A surface crowded with lysine and arginine poses a chemical problem: their charged tips are costly to take out of water, while their long stems offer nonpolar area to cover. This site, spread over helices and loops of an AlpA family phage regulatory protein from Xanthomonadaceae, mixed such residues with small polar and hydrophobic ones. The binder was an antibody Fv, numbered here sequentially along each chain. Every structure and binding outcome described was computed, and none was measured.

Target sequence: MSSIPANNWALHSYPTDGSRTYPPDTMLRLNQVCEITGKKKSSLYKAIADGEFPEPKKIGKRAVAWSANVVFQWVAERPSAR

Starting Fv: VH: QVQLQESGAEVMKPGASVKISCKATGYTFTKYDMEWMKQRPGGGLEYIGEIIPSSGKTYYNEKFKGKATFTADTSSNTAYMQLSSLTSEDSAVYYCAREKDQLLYWGQGTTLTVSS VL: DIELTQSPATLSVTPGDSVSLSCRASQSGDNFVHWYQQKSHEPPRLLIKYESQLQSGIPSRFSGSGSGTDFTLSINSVETEDFGMYFCGQSSDNTITFGGGTKLEIK

Co-folded model of the target and the binder:
């Protein structure tokens, strides 16, 4: 039996809405990240500037993206509102 | 402080060619792309295309292929746009702009008048 | 390609009025809308970046908002130096698109 990561649910079934799964290295565009995080685009980029959200990678001339595992790890690390 | 200094106004006859310069200061010239825009009377802005100064690679809006040619001289931190086979439709203000993180910083513009 | 439609084309106001300028994208994109001001005989300059962030050195009477396809530039208590043209712009993967502009003029 090959090793399976302890957090396998995060790698195979990211959002709790149950409608999508992303391979861990899937590159997510800004609109997808906003949908997953519940942030508007402006709030996301403010969080990046404040060091509160991971920076994207360049994937083209004017295109940026985030790996899915980075985004869902951030989501999983959110503290409770209470 | 970023500054983009474009060459002065030009008055040209139809059929001629013109070369507009854009000298960059206040940033590392080869780090960011240089964009070119056209603004006709009435105020509308059109994207012409870009040059990547570090490689000399260019992209042109299809409308301007064969009309515009971009070059860059990294030793003088200057980008150039040549417009060929001028017609009255080329009369406009032409801007260079540095693009950083999708944000444009604009030069002062070069007015081109093409008249017979 | 995404098209940006600005309205109104011209807005005539008296200094002290508050105004809103509209920019609508033909579809939601992965990139931001930015706002530029262009005074008479001057180049455009950046006002609002990333839809809502005020550029350094721009007076706080300017603000930007919007989401999806609808974006707004607001000017609270217009001053005489604010008259001129306002453009929204958006860089996409392969191009840069501008709205047709809104002229803010004295009534």
């Amino acid at each position: 039996m090959s090793s399976i990561p302890a957090n396998n649910w995060a790698l195979h079934s990211y959002p709790t809405d149950g409608s999508r799964t992303y391979p861990p290295d899937t590159m997510l565009r800004l609109n997808q990240v906003c949908e997953i995080t519940g942030k508007k685009k402006s709030s996301l980029y403010k969080a990046i500037a404040d060091g509160e959200f991971p920076e994207p990678k360049k994937i083209g001339k004017r295109a940026v993206a985030w790996s899915a595992n980075v985004v869902f790890q951030w989501v999983a690390e959110r503290p409770s509102a209470r | 402080q970023v500054q983009l200094q474009e060459s002065g106004a030009e008055v040209m006859k139809p059929g001629a060619s013109v070369k507009i310069s854009c000298k960059a200061t206040g940033y590392t010239f080869t780090k960011y792309d240089m964009e070119w825009m056209k603004q006709r009377p009435g105020g509308g802005l059109e994207y012409i295309g870009e040059i990547i100064p570090s490689s000399g690679k260019t992209y042109y809006n299809e409308k301007f292929k064969g009309k515009a040619t971009f070059t860059a001289d990294t030793s003088s931190n200057t980008a150039y746009m040549q417009l060929s086979s001028l017609t009255s439709e080329d009369s406009a203000v032409y801007y260079c702009a540095r693009e950083k993180d999708q944000l444009l910083y604009w030069g002062q513009g070069t007015t081109l008048t093409v008249s017979s | 390609d995404i098209e940006l439609t600005q309205s109104p084309a011209t807005l005539s106001v008296t200094p002290g009025d508050s105004v809103s300028l509209s920019c609508r994208a033909s579809q939601s994109g992965d990139n931001f809308v930015h706002w530029y001001q262009q005074k008479s005989h001057e180049p455009p300059r950046l006002l609002i970046k990333y839809e809502s962030q005020l550029q350094s050195g721009i007076p706080s009477r300017f603000s930007g908002s919007g989401s999806g396809t609808d974006f707004t530039l607001s000017i609270n208590s217009v001053e005489t130096e604010d008259f001129g043209m306002y453009f929204c712009g958006q860089s996409s993967d392969n191009t840069i698109t501008f709205g047709g502009g809104t002229k803010l003029e004295i009534k």

The starting Fv could not be placed on the target with confidence. Each mutant was built on the best design at that point, called the parent, and compared with it.

Relative to the starting Fv, the mutant carrying light-chain F32→V showed a predicted gain in affinity. The valine, in CDR-L1, rested against K41 and Y45 on a target helix. With no reliable pose for the phenylalanine, the contacts could not be compared, but a smaller hydrophobic group may have let the loop approach that helix. This mutant became the parent.

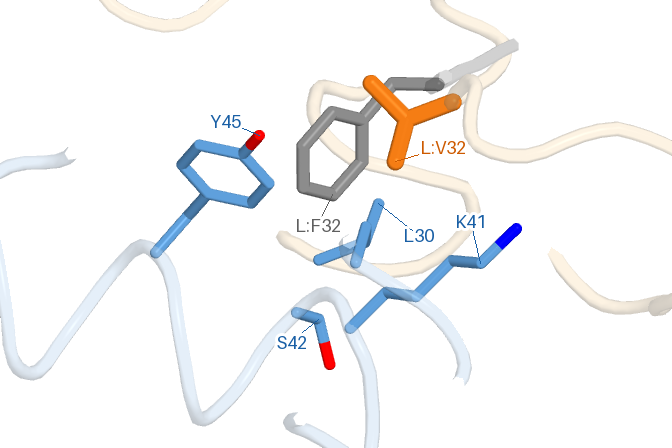
Light-chain F32→V beside target L30, K41, S42 and Y45, with the old side chain in gray, the new one in orange and target residues in blue. Each close-up shows one of several predicted models, with close polar atoms joined by dashes; the text follows the consensus of the predictions, so the two can differ.

Heavy-chain E99→R/light-chain D93→R appeared severely detrimental to predicted binding. In the parent, E99 in CDR-H3 formed a salt bridge with target R62. D93 in CDR-L3 formed one with target R29, while also touching A63 and hydrogen bonding to R62 backbone to backbone. The mutant had no dependable pose. Facing target arginines with more arginine probably turned attraction into repulsion, though neither reversal was tested alone. Both acids were retained.

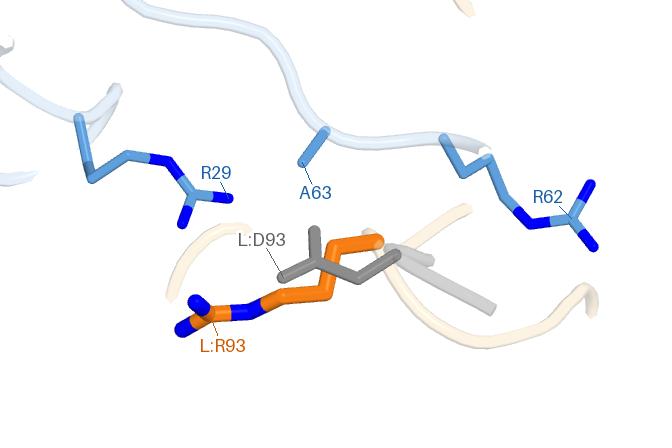
Light-chain D93→R with target R29, R62 and A63.

Modelled binding improved after heavy-chain Q102→K/light-chain D30→N. In CDR-H3, Q102 had hydrogen bonded to target Y45; the lysine instead reached the backbone of R62 and lay against V64, despite the nearby positive charge of R62. In CDR-L1, D30 had touched target R29 and hydrogen bonded to the backbone and side chain of N31. The asparagine kept the R29 contact, added one with L30, and bonded to the backbones of both L30 and N31. Either substitution could have driven the gain, and both were carried forward.

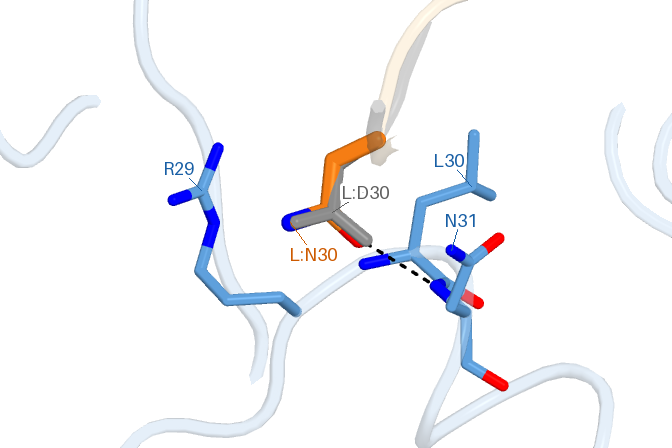
Light-chain D30→N with target R29, L30 and N31.

Compared with this parent, the light-chain Y50→L mutant showed a large loss of predicted affinity. Leucine at this CDR-L2 position touched target S42 and Y45, just as tyrosine had. Elsewhere, light-chain Q53 gained contact with S42 and heavy-chain K102 left V64. These shifts hardly explained so large a loss, although a broad aromatic ring may have fitted the helix surface better than a branched chain. Tyrosine stayed.

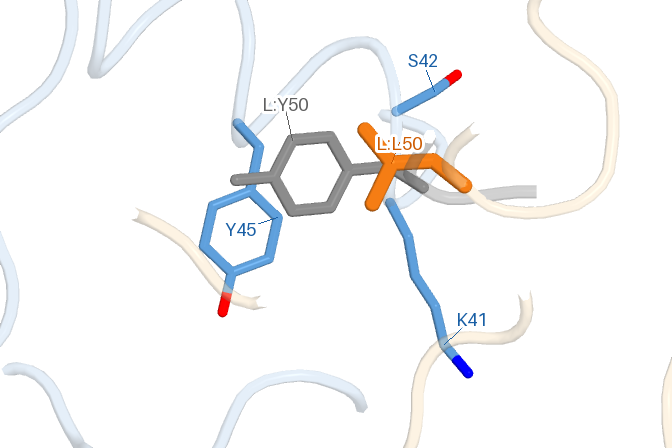
Light-chain Y50→L with target K41, S42 and Y45.

Light-chain Q53→N appeared beneficial to binding in the prediction. The glutamine, also in CDR-L2, had hydrogen bonded to the backbone of target S42. Asparagine preserved that bond and also sat snugly against the serine. An amide shorter by a methylene plausibly matched the gap better and had less flexibility to give up. The substitution joined the parent.

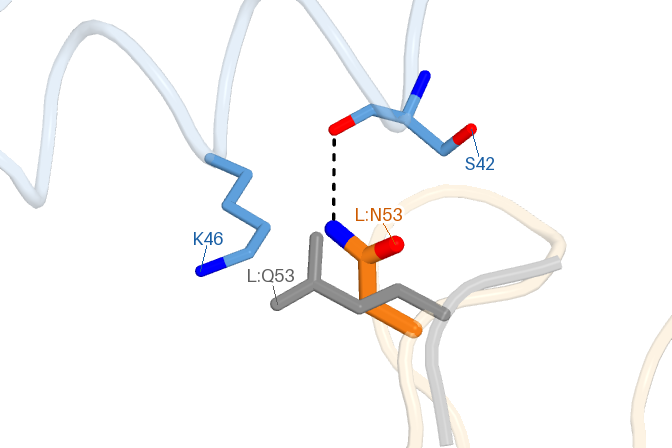
Light-chain Q53→N with target S42 and K46.

After light-chain G29→Q/N53→H, predicted binding deteriorated. Histidine maintained the S42 interactions and extended to target K46. In CDR-L1, however, the backbone of G29 had hydrogen bonded to target N31 and K41, and glutamine made no lasting contact. Neighbouring light-chain N30 lost its R29 contact and its bonds to the target backbone, while heavy-chain D101 came near the like-charged target E55. Disturbance of CDR-L1 seemed the likelier cause, but histidine could not be cleared. Neither was kept.

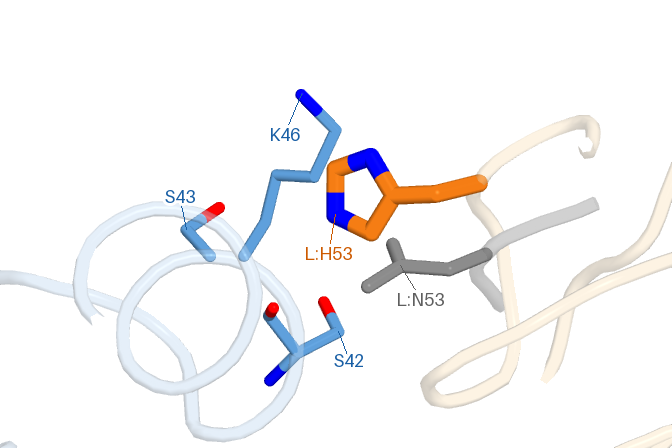
Light-chain N53→H with target S42, S43 and K46.

The mutant with light-chain N30→Y/S52→G had lower computed affinity than the parent. Tyrosine lay against target R29 and N31 but lacked the asparagine's bonds to the L30 and N31 backbone. Glycine removed the CDR-L2 hydroxyl that had hydrogen bonded to target S42. Light-chain G29 also lost its backbone bonds and heavy-chain K102 its V64 contact. A new bond from light-chain S91 to target R62 evidently did not compensate, and the parent stood.

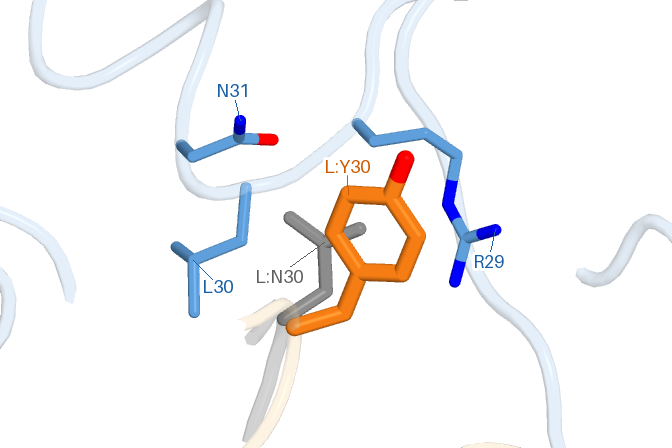
Light-chain N30→Y with target R29, L30 and N31.

Heavy-chain K102→Y/light-chain G29→V was predicted to be highly detrimental. The parent had used K102 against target R62 and V64, and the G29 backbone against target N31 and K41; the mutant could not be reliably positioned at all. A rigid ring may have been unable to follow the lysine's path, or a branched residue may have distorted CDR-L1. The pair was dropped with those possibilities unresolved.

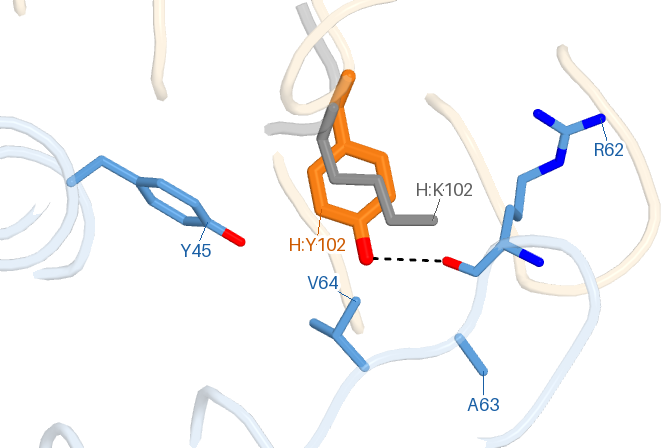
Heavy-chain K102→Y with target Y45, R62, A63 and V64.

Modelled binding fell sharply with light-chain Y50→R/N53→R. These positions had supplied the ring against target Y45 and the amide against S42, and no trustworthy pose emerged without them. Besides removing those groups, the substitutions added positive charge opposite a helix bearing target K41 and K46, where repulsion was plausible. The parent was unchanged.

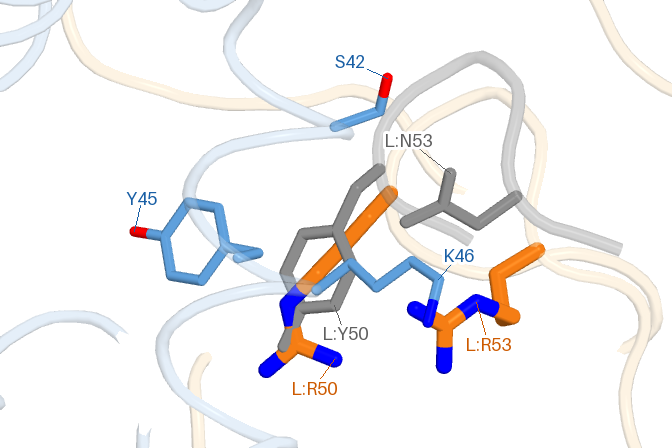
Light-chain Y50→R/N53→R with target S42, Y45 and K46.

Against the parent, heavy-chain I52→H/light-chain N30→M gave a predicted loss of affinity. In CDR-H2, histidine hydrogen bonded to target K58, which isoleucine had only grazed. Methionine resembled the earlier tyrosine, touching target R29 and N31 without bonding to their stretch of backbone. Light-chain G29 lost its bond to target N31, and heavy-chain K102 again left V64. The weakened CDR-L1 contacts may have outweighed the new bond, and both substitutions were discarded.

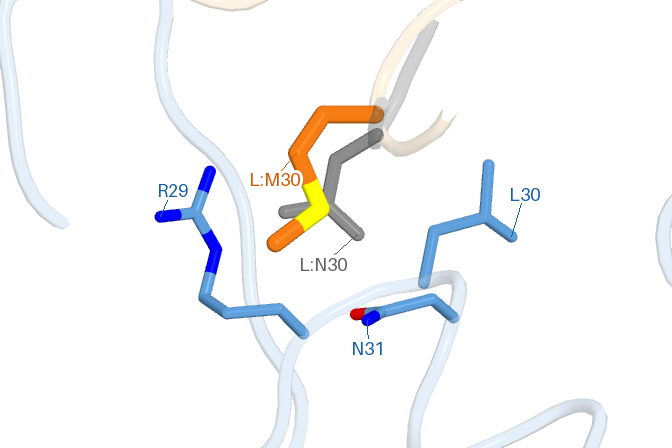
Light-chain N30→M with target R29, L30 and N31.

Light-chain G29→D/S91→R appeared strongly detrimental to computed binding. Aspartate preserved the glycine's backbone bonds, so these did not strictly require glycine, and light-chain N30 gained contacts with target N31. In CDR-L3, S91 had scarcely reached target R62, whereas arginine pressed against it, charge beside like charge. Heavy-chain D33 switched its salt bridge from target K58 to R62, and heavy-chain K102 lost its bond to the R62 backbone. This rearrangement pointed to the arginine without isolating it. Neither substitution was adopted.

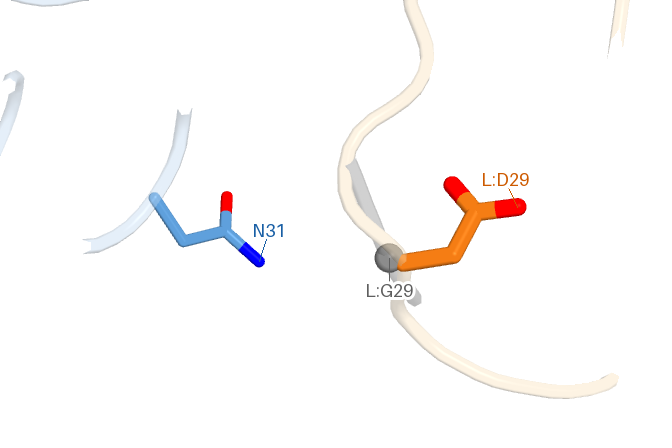
Light-chain G29→D with target N31.

Predicted binding weakened following heavy-chain E99→Q. The salt bridge to target R62 gave way to a glancing contact. Heavy-chain E50 no longer lay against R62, and heavy-chain K102 lost its bond to that residue's backbone. Because glutamine nearly matches glutamate in shape, this lone substitution suggested that the charge itself helped hold R62 among its partners. Glutamate was retained.

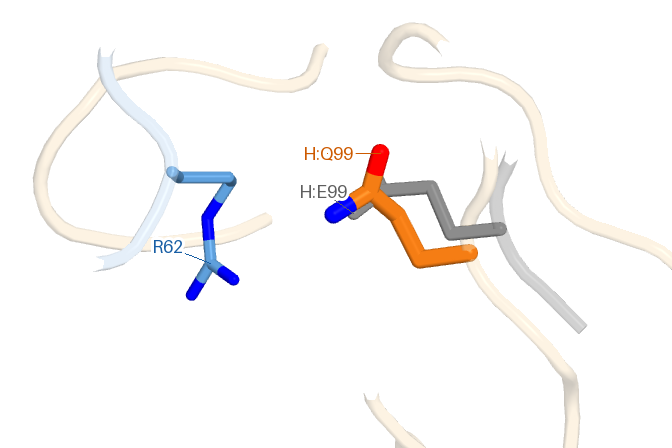
Heavy-chain E99→Q with target R62.

The light-chain N30→R/I96→L mutant showed reduced modelled affinity relative to the parent. Arginine gave up the bonds to the target L30 and N31 backbone and brought positive charge alongside target R29. Leucine in CDR-L3 touched target R62 as isoleucine had. Light-chain S91 gained a bond to R62, but heavy-chain E50 lost its close contact there and light-chain G29 its bond to target N31. Position 30 was the more obvious suspect, and the pair was set aside.

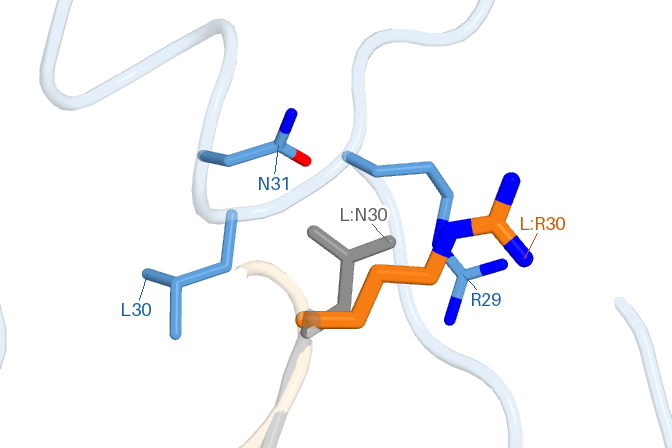
Light-chain N30→R with target R29, L30 and N31.

Heavy-chain K102→V appeared very damaging to predicted binding. Where lysine had reached the target R62 backbone and V64, valine made no persistent contact. The damage spread: heavy-chain E50 lost its close contact with R62, and both heavy-chain D101 and light-chain V32 came away from target Y45. As glutamine had also engaged the target from here, the position seemed to need length and a hydrogen-bonding tip. Lysine stayed.

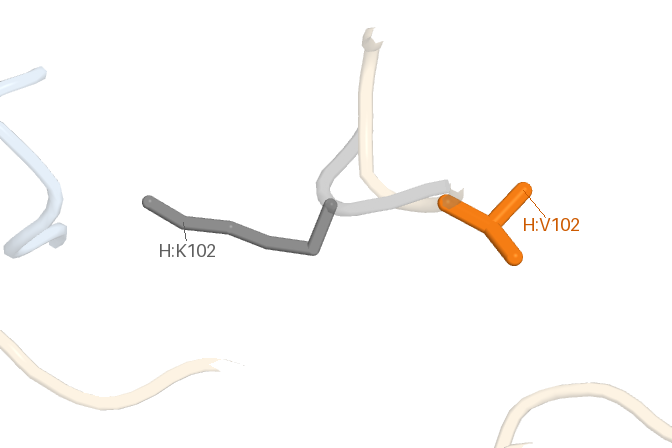
Heavy-chain K102→V, with the old binder laid onto the new pose and no target residue near enough to draw.

With heavy-chain Y59→N/light-chain E51→D, computed binding improved. Asparagine in CDR-H2 lay against target K61, as tyrosine had. In CDR-L2, shortening the acid sacrificed a salt bridge with target K41. Light-chain S91 gained a hydrogen bond to target R62, while heavy-chain D101 approached the like-charged target E55. These contacts did not clearly explain the gain, particularly since the S91 bond had also appeared in poorer mutants. Both substitutions were kept.

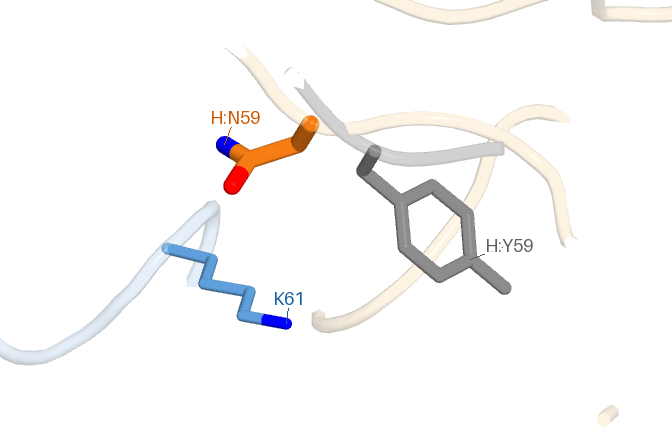
Heavy-chain Y59→N with target K61.

That mutant was the best overall, with a confidently modelled interface and far better predicted binding than the starting Fv. It carried heavy-chain Y59→N/Q102→K and light-chain D30→N/F32→V/E51→D/Q53→N.

Final Fv: VH: QVQLQESGAEVMKPGASVKISCKATGYTFTKYDMEWMKQRPGGGLEYIGEIIPSSGKTNYNEKFKGKATFTADTSSNTAYMQLSSLTSEDSAVYYCAREKDKLLYWGQGTTLTVSS VL: DIELTQSPATLSVTPGDSVSLSCRASQSGNNVVHWYQQKSHEPPRLLIKYDSNLQSGIPSRFSGSGSGTDFTLSINSVETEDFGMYFCGQSSDNTITFGGGTKLEIK

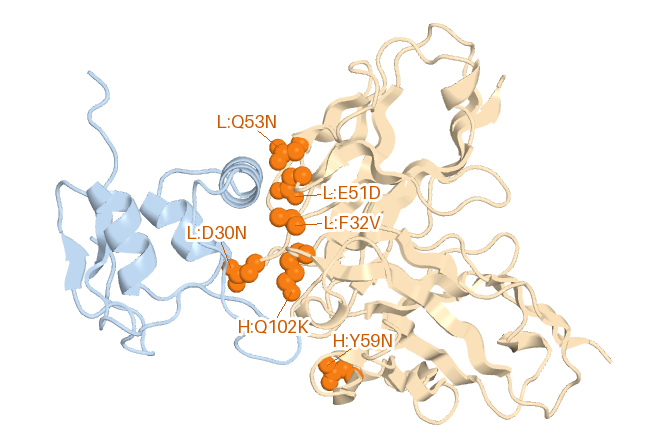
The whole final complex, with the target in pale blue, the binder in pale orange and side chains that differ from the start as orange spheres.

The predictions favored an acidic pocket around target R62, formed by heavy-chain E35, E50 and E99 and completed by light-chain S91, I96 and the CDR-L3 backbone. Heavy-chain D33 and light-chain D93 paired with target K58 and R29, respectively. Heavy-chain position 102 was best served by a long, polar-tipped side chain, with lysine reaching the R62 backbone and V64.

Along the target helix from K41 to Y45, the models preferred a small hydrophobic residue at light-chain 32, tyrosine at 50 and a short amide at 53, with serine at 52 bonding to S42. Near target L30 and N31, they favored light-chain G29 and N30, although the evidence for each came from paired substitutions.

The changes to avoid, on these predictions, were neutralizing heavy-chain E99, putting valine at heavy-chain 102, removing the ring at light-chain 50 and enlarging light-chain 29 or 30. Every mutant that introduced arginine against this basic surface also fared worse. Charge alone was an incomplete guide, however: the favored design gained a lysine near target R62 and gave up a salt bridge to K41.